Reading an antibody interface with a DUF3783 protein

The target is a DUF3783 domain-containing protein from Oscillospiraceae: MTKVLLYNIEKGKAAKIKMLCHKLNIASQTVSKEEFGLKLKSLLGLDDDKTVKADSDFDEEMLYLADFYGAMLNIFLNQLKRQKTPVALKAVKTDTNIEFTSYELYREISAEREVLNNK

The starting antibody Fv, with each chain numbered sequentially, is: VH: QVQLVQSGAEVKKPGSSVKVSCKASGYTFTTGLLSWVRQAPGQGLEYLGYIAAHLDFSNYNDKFKGRVTITADKSTSTAYMELSSLRSEDTAVYYCARQKRPTDSNGLDVWGQGTMVTVSS VL: DVVMTQSPLSLPVTLGQPASISCRSSQSLLGHNGDTLLYWFQQRPGQSPRRLIYKASIRSSGVPDRFSGSGSGTDFTLKISRVEAEDVGVYYCMQLLFWPITFGQGTKLEIK

Predicted complex (target, then binder):
Amino acid sequence: MTKVLLYNIEKGKAAKIKMLCHKLNIASQTVSKEEFGLKLKSLLGLDDDKTVKADSDFDEEMLYLADFYGAMLNIFLNQLKRQKTPVALKAVKTDTNIEFTSYELYREISAEREVLNNK
Amino acid sequence: QVQLVQSGAEVKKPGSSVKVSCKASGYTFTTGLLSWVRQAPGQGLEYLGYIAAHLDFSNYNDKFKGRVTITADKSTSTAYMELSSLRSEDTAVYYCARQKRPTDSNGLDVWGQGTMVTVSS
Amino acid sequence: DVVMTQSPLSLPVTLGQPASISCRSSQSLLGHNGDTLLYWFQQRPGQSPRRLIYKASIRSSGVPDRFSGSGSGTDFTLKISRVEAEDVGVYYCMQLLFWPITFGQGTKLEIK
Repeated sequence: MTKVLLYNIEKGKAAKIKMLCHKLNIASQTVSKEEFGLKLKSLLGLDDDKTVKADSDFDEEMLYLADFYGAMLNIFLNQLKRQKTPVALKAVKTDTNIEFTSYELYREISAEREVLNNK
Repeated sequence: QVQLVQSGAEVKKPGSSVKVSCKASGYTFTTGLLSWVRQAPGQGLEYLGYIAAHLDFSNYNDKFKGRVTITADKSTSTAYMELSSLRSEDTAVYYCARQKRPTDSNGLDVWGQGTMVTVSS
Repeated sequence: DVVMTQSPLSLPVTLGQPASISCRSSQSLLGHNGDTLLYWFQQRPGQSPRRLIYKASIRSSGVPDRFSGSGSGTDFTLKISRVEAEDVGVYYCMQLLFWPITFGQGTKLEIK
């Protein structure tokens, strides 16, 4: 199921992003700080592992984009820019990163500083 | 019933432009994607790009970027594909095809009848 | 771009006999939610393409049950259990998972 996980995004901005998701028929979910140590696949309901790794906090905005097909990614990224709700750290779900916790994902992509808006 | 009806055949000279129309009926045109696909005589299918009319957004296959423009008129439920700087290799039947919603995984489920564009000197 | 490779490109078949068309993708077409975004189209002579199969194995409405799709990952098959005269045409596979949409080269089915 196509889904967006939202991290550390201010309430008003998050509401705009969630409304965009609703308009596009995309599920969305705000991840609480208590959940940053859960595996991404557990957050997505793909297993029952409730293990939470300690010391898993970060404050930067992030989006995790699960199961986007074909044109959907380009459409979503374009609409984020047009409604003036950009998020610098974005990652698309892969077979590799689904095994990370949200904190581990943050460390990986913040070091690489990838910007999906220019692709 | 869902229909995509395209404009008639065109004969064009090299270096000119062509604009093909695709009128949608029987469904909510503005909530879906409308794609354009072409087929040179005796050849396979080649994807050009799409428009999401409700988002005022088009995107194109890089192969055609700079030569193709896809637009829509929401009031008439009509999409347009314009191809510029025509070459003989652009001789093809041009199809429009819909994807009912951007997140719909059912693919290109309805196709127009096709528009033959012939580019010759 | 994801390359879609069909075989054979030309398929003469005896009326009433089975036919099988292969499509291979350069990348897995399996989405993480379990959907396989592989599609089959039929184009009869002089006509527009018509969707036969979506998500690798689901028949479109109005498609006879002699048509079936199978496969996963990168290797897919369209089967016609008993070929009829109306099945003459060109068959294309297509993938929707990656941008841009790409098609196989086509397989021309003829009655011999």

Every structure and every effect on binding here is computed, not measured.

Trial 1. Is the light Leu96→Arg variant predicted to bind more strongly than the starting design?

Result: No, more weakly. Leu96, in CDR-L3, only grazes target Tyr69 and Gly70, yet with arginine the complex cannot be modelled reliably. A long, charged side chain may be hard to fit beside this target loop.

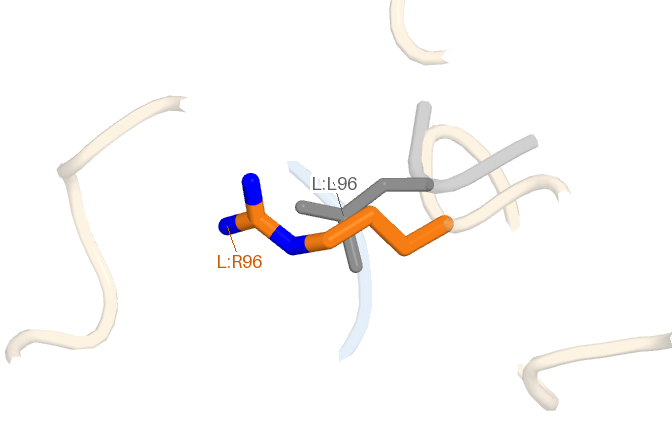
Light Leu96→Arg, with the old side chain gray and the new one orange; target residues, blue in the close-ups, are too distant to appear here. Each close-up shows one of several predicted models, with close polar atoms joined by dashes; the text follows the consensus of the predictions, so the two can differ.

Trial 2. Suppose you are deciding whether to order light Asn33→Phe. Should it bind better or worse than the best design so far?

Result: Worse; predicted binding drops. Asn33, in CDR-L1, lightly touches target Met1 and Asp67, and the variant has no dependable placement on the target. A large nonpolar ring probably suits the acidic Asp67 less than a small amide does.

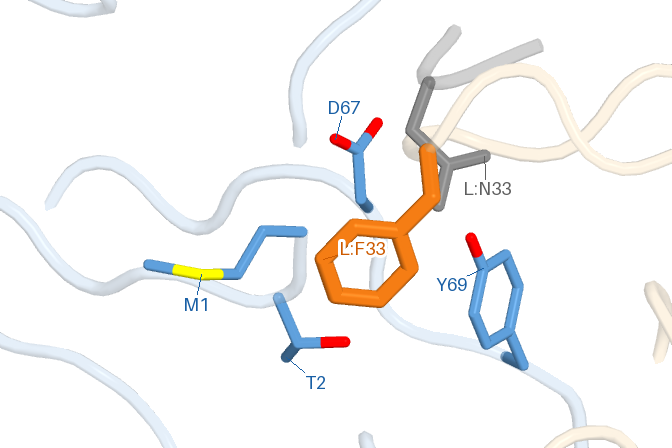
Light Asn33→Phe, overlaid on the earlier design's pose, with target Met1, Thr2, Asp67 and Tyr69.

Trial 3. In predicted binding, is heavy Phe57→Val an improvement or a regression?

Result: A regression. This CDR-H2 ring lies against Asn74, Ile75 and Asn78 on a target helix. With valine the binding arrangement becomes uncertain, plausibly because so short a side chain cannot cover that turn of helix.

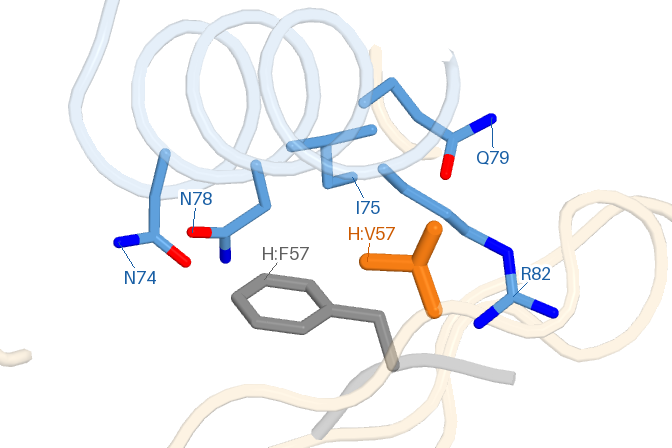
Heavy Phe57→Val, with target Asn74, Ile75, Asn78, Gln79 and Arg82.

Trial 4. Compared with the best design so far, has heavy Leu55→Arg improved the modelled binding?

Result: No, it has declined. Leu55, in CDR-H2, rests against target Gln79, and its backbone hydrogen-bonds to target Arg82. The variant yields no trustworthy pose, perhaps because it brings another positive charge close to Arg82.

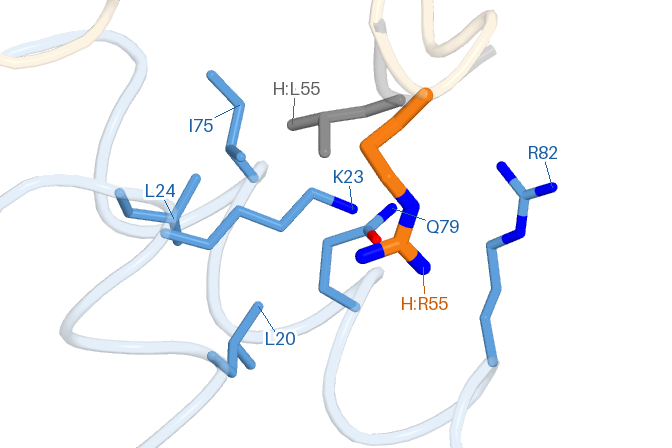
Heavy Leu55→Arg, overlaid on the earlier design's pose, with target residues including Lys23, Leu24, Gln79 and Arg82.

Trial 5. Might light Leu37→His be expected to bind more poorly?

Result: Yes, poorer binding is expected. Leu37, in CDR-L1, presses against target Tyr69, whereas histidine leaves the antibody's position unresolved. The more polar side chain is probably a poorer partner for the tyrosine ring.

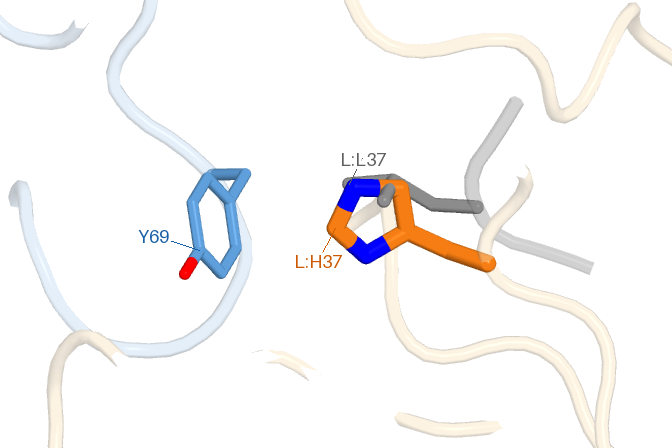
Light Leu37→His beside target Tyr69.

Trial 6. Does heavy His54→Leu/light His32→Thr push predicted affinity up or down?

Result: Up, and both substitutions are carried forward. Heavy position 54, in CDR-H2, only brushes target Lys23 before and after. In CDR-L1, His32 lies against target Lys93 and Asp95; threonine keeps the Lys93 contact and adds a hydrogen bond to target Asp67 and a backbone hydrogen bond to Lys93.

Light Asn33 also gains packing and a backbone hydrogen bond with Asp67, and heavy Pro102 meets target Met72, though heavy Phe57 loses target Asn74. A small polar residue may let CDR-L1 settle closer, but neither substitution is tested alone, so neither can take the credit.

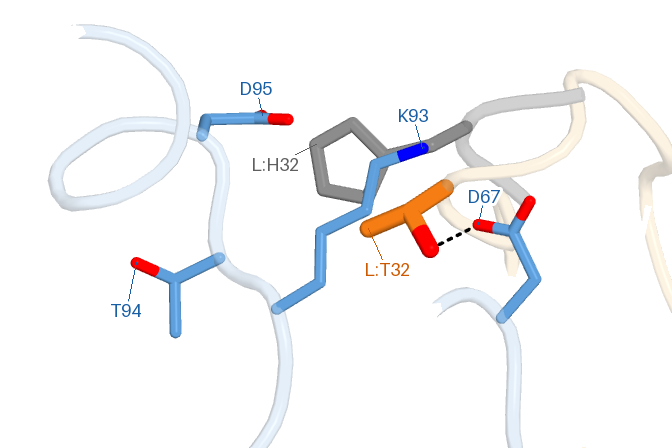
Light His32→Thr, with target Asp67, Lys93, Thr94 and Asp95.

Trial 7. Is heavy Thr103→Tyr predicted to make a stronger binder than the best design so far?

Result: No, a weaker one. At this CDR-H3 position, both residues contact target Met72 and make a backbone hydrogen bond to target Tyr69. Tyrosine also reaches target Leu24 and Asn25, but light Trp99 loses its packing against target Ala71. The added bulk may shift the fit elsewhere.

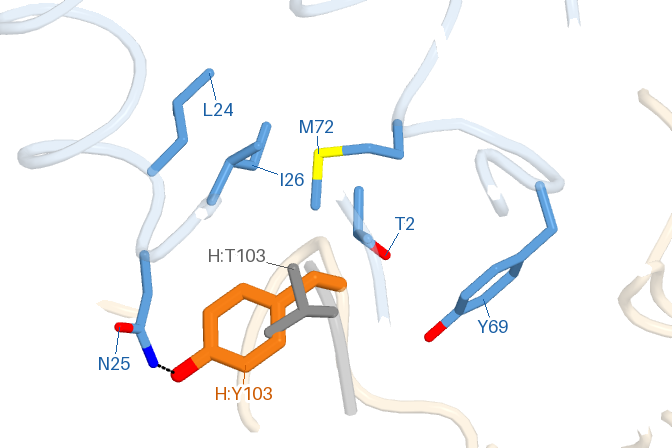
Heavy Thr103→Tyr, with target residues including Leu24, Asn25, Tyr69 and Met72.

Trial 8. If you order heavy Leu55→Lys/light Leu96→Gly, should you expect better or worse binding?

Result: Far worse; predicted binding drops sharply. Heavy Leu55 sits against target Leu24 and Gln79 and keeps its backbone bond to Arg82, while light Leu96 skims target Tyr69 and Gly70. No reliable complex emerges for the variant. Lysine may be repelled by Arg82, and glycine may loosen CDR-L3, but their effects cannot be separated.

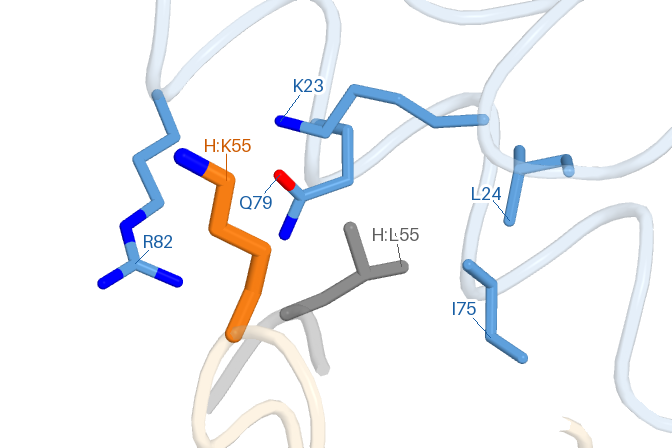
Heavy Leu55→Lys, overlaid on the earlier design's pose, with target Lys23, Leu24, Ile75, Gln79 and Arg82.

Trial 9. For computed binding, is light Leu96→Asn an improvement or a regression?

Result: An improvement, and it is kept. Like leucine, asparagine hardly touches target Tyr69 and Gly70. Elsewhere, light Thr32 gains hydrogen bonding to Tyr69 while heavy Thr103 and Ser105 lose their backbone bonds to it, and heavy Leu54 settles against target Lys23. The benefit seems indirect, perhaps a change in how the loops sit around Tyr69.

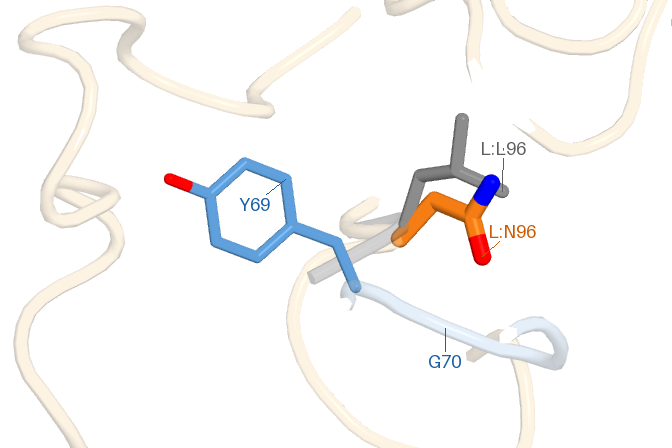
Light Leu96→Asn, with target Tyr69 and Gly70.

Trial 10. Has heavy Ala52→Leu improved predicted binding over the best design so far?

Result: Yes, it has, and the substitution is carried forward. Ala52, in CDR-H2, scarcely reaches target Ile75, whereas leucine packs against it. Heavy Leu33 gives up its own packing there, so the longer nonpolar side chain at 52 is presumably better placed to cover Ile75.

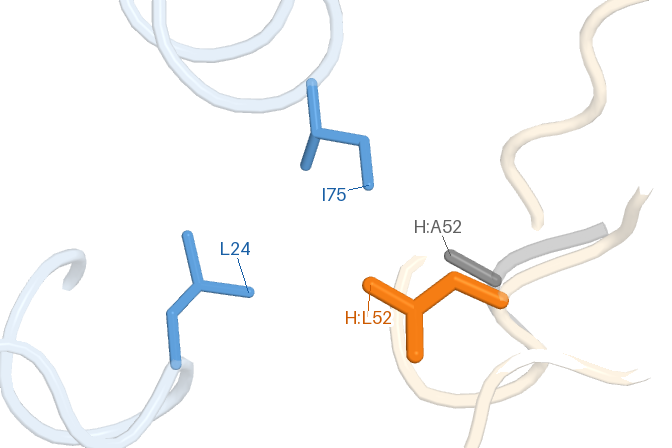
Heavy Ala52→Leu, with target Leu24 and Ile75.

Trial 11. Might light Trp99→Asp be expected to weaken binding?

Result: No; predicted binding is similar, and Trp99 stays. This CDR-L3 tryptophan rests on target Ala71, and aspartate contacts both Gly70 and Ala71. Light Asn96 gains a backbone-to-backbone hydrogen bond with Gly70, while heavy Asn59 loses its hydrogen bond to target Asn74. These changes may roughly cancel.

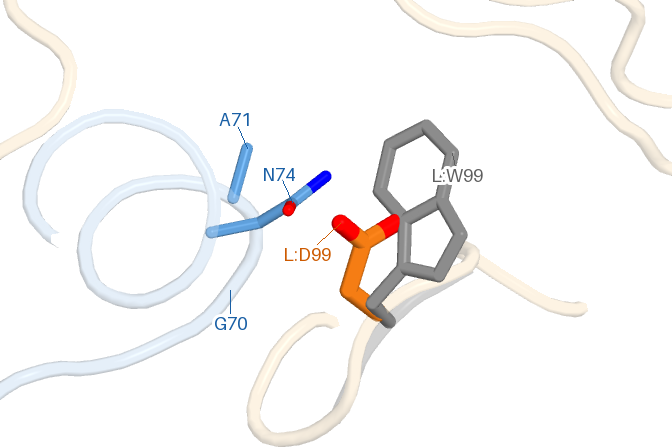
Light Trp99→Asp, with target Gly70, Ala71 and Asn74.

Trial 12. Would you say heavy Asn59→Leu moves computed affinity up or down?

Result: Down. Asn59, in CDR-H2, hydrogen-bonds to target Asn74, which leucine can only lean against. Heavy Pro102 gains contact with target Ile75, but light Trp99 loses its packing against target Ala71. Nonpolar contact appears a poor exchange for the bond between amides.

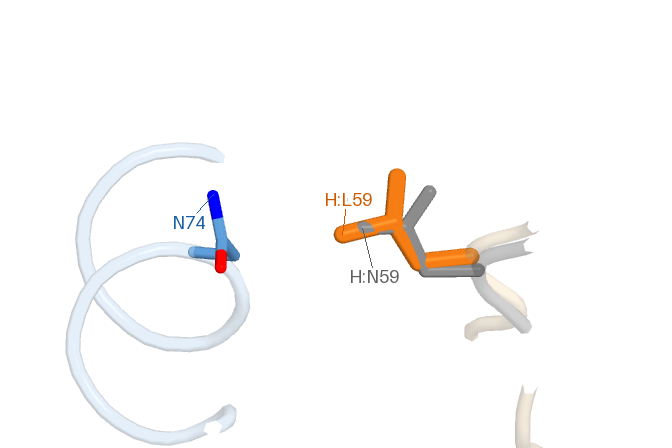
Heavy Asn59→Leu beside target Asn74.

Trial 13. Is the light Gly31→Asp variant modelled as a stronger binder than the best design so far?

Result: No, a far weaker one. Gly31, in CDR-L1, just brushes target Tyr69, and aspartate makes no consistent target contact. Its neighbours, light Thr32 and Asn33, lose their hydrogen bonds to Tyr69. Glycine may permit the loop shape those bonds need.

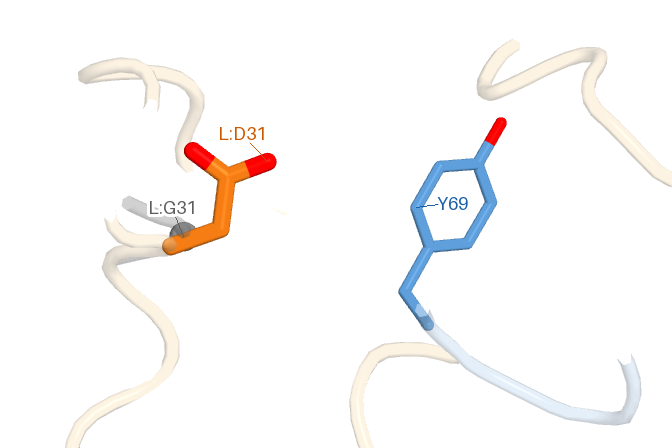
Light Gly31→Asp, with target Tyr69.

Trial 14. You are considering an order for heavy Tyr50→His. Should it bind better or worse?

Result: Worse; predicted binding falls. Tyr50, in CDR-H2, covers target Ala71 and Ile75, both of which histidine only grazes. A smaller, polar ring may be a poor match for this nonpolar patch.

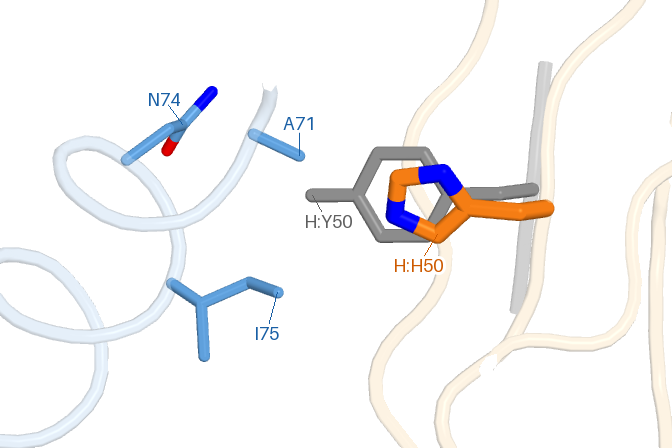
Heavy Tyr50→His, with target Ala71, Asn74 and Ile75.

Trial 15. Is heavy Tyr50→Leu an improvement or a regression in predicted binding?

Result: Neither; it performs on par, and Tyr50 stays. Leucine trades the packing against target Ala71 and Ile75 for a faint touch on Ala71, and heavy Asn59 loses its bond to target Asn74. The contacts do not explain why leucine fares better than histidine; hydrophobic character may matter more here than reach.

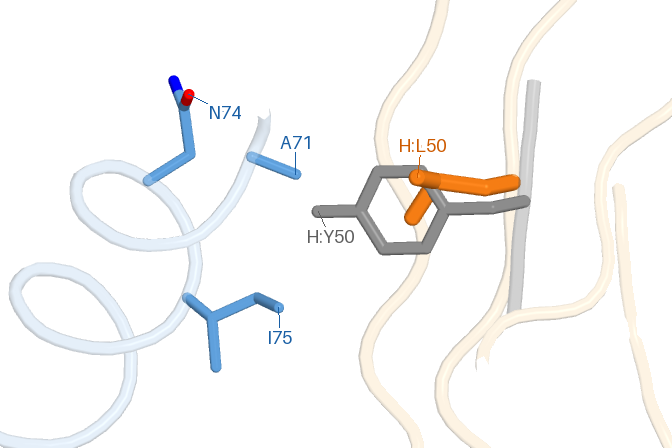
Heavy Tyr50→Leu, with target Ala71, Asn74 and Ile75.

Trial 16. Compared with the best design so far, has heavy Leu33→Trp improved computed binding?

Result: No, it has declined steeply. Leu33, in CDR-H1, makes only glancing contact with target Ala71 and Ile75, and tryptophan gives no convincing bound arrangement. With heavy Tyr50 and Leu52 already on this patch, there is probably no room for its large ring.

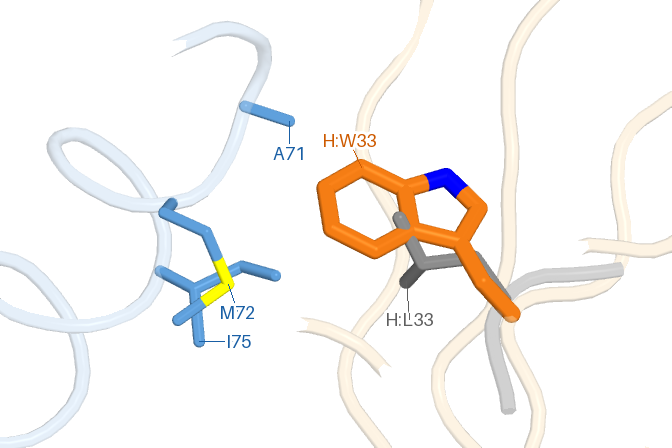
Heavy Leu33→Trp, with target Ala71, Met72 and Ile75.

Trial 17. Might light Thr32→Trp be expected to bind more poorly?

Result: Yes, much poorer binding is expected. Tryptophan keeps threonine's packing against target Lys93 and Thr94, but loses the hydrogen bond to target Asp67 and the backbone bond to target Tyr69. Packing alone seems insufficient here.

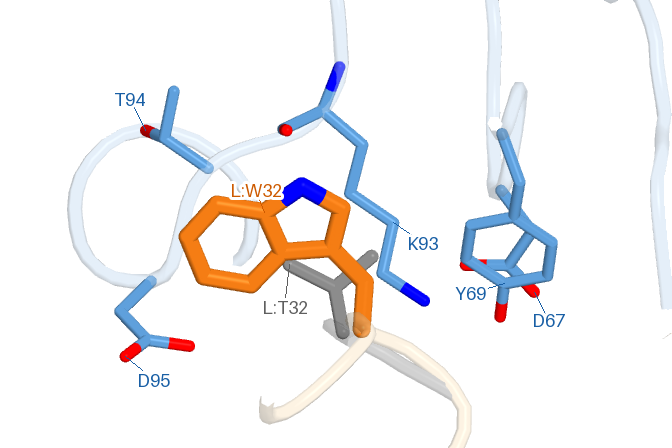
Light Thr32→Trp, with target Asp67, Tyr69, Lys93, Thr94 and Asp95.

The best design overall comes from trial 10 and carries heavy Ala52→Leu/His54→Leu and light His32→Thr/Leu96→Asn. It is predicted to bind far better than the start, with a confidently modelled interface. Its sequence is: VH: QVQLVQSGAEVKKPGSSVKVSCKASGYTFTTGLLSWVRQAPGQGLEYLGYILALLDFSNYNDKFKGRVTITADKSTSTAYMELSSLRSEDTAVYYCARQKRPTDSNGLDVWGQGTMVTVSS VL: DVVMTQSPLSLPVTLGQPASISCRSSQSLLGTNGDTLLYWFQQRPGQSPRRLIYKASIRSSGVPDRFSGSGSGTDFTLKISRVEAEDVGVYYCMQNLFWPITFGQGTKLEIK

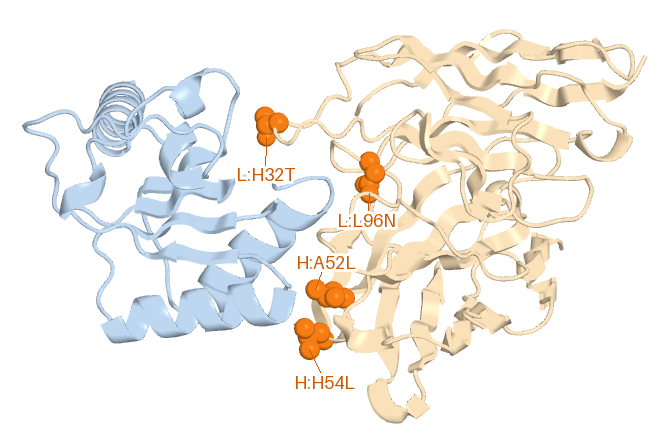
The final complex, with the target pale blue, the binder pale orange and side chains that differ from the start as orange spheres.

On the target's helices, the predictions favor mostly nonpolar cover from the heavy chain. Leu52 and Phe57 lie over target Ile75, joined by Tyr50, where leucine is tolerated but histidine is disfavored. Heavy Leu54 and Leu55 meet target Lys23, Leu24 and Gln79, and heavy Pro102 and Thr103 cover target Met72. Heavy position 59 prefers asparagine, which can hydrogen-bond to target Asn74, over leucine.

Around the target loop from Asp67 to Gly70, they favor compact light-chain residues: glycine at 31, hydrogen-bonding Thr32 and Asn33, and Asn96 at the margin. Light Leu37 and Leu97 supply nonpolar contact with target Tyr69, while light position 99 accepts either tryptophan or aspartate.

They argue against large aromatic rings at heavy 33 and 103 or light 32 and 33, positive charge at heavy 55 or light 96, aspartate at light 31, histidine at light 37, and shrinking heavy Phe57 to valine.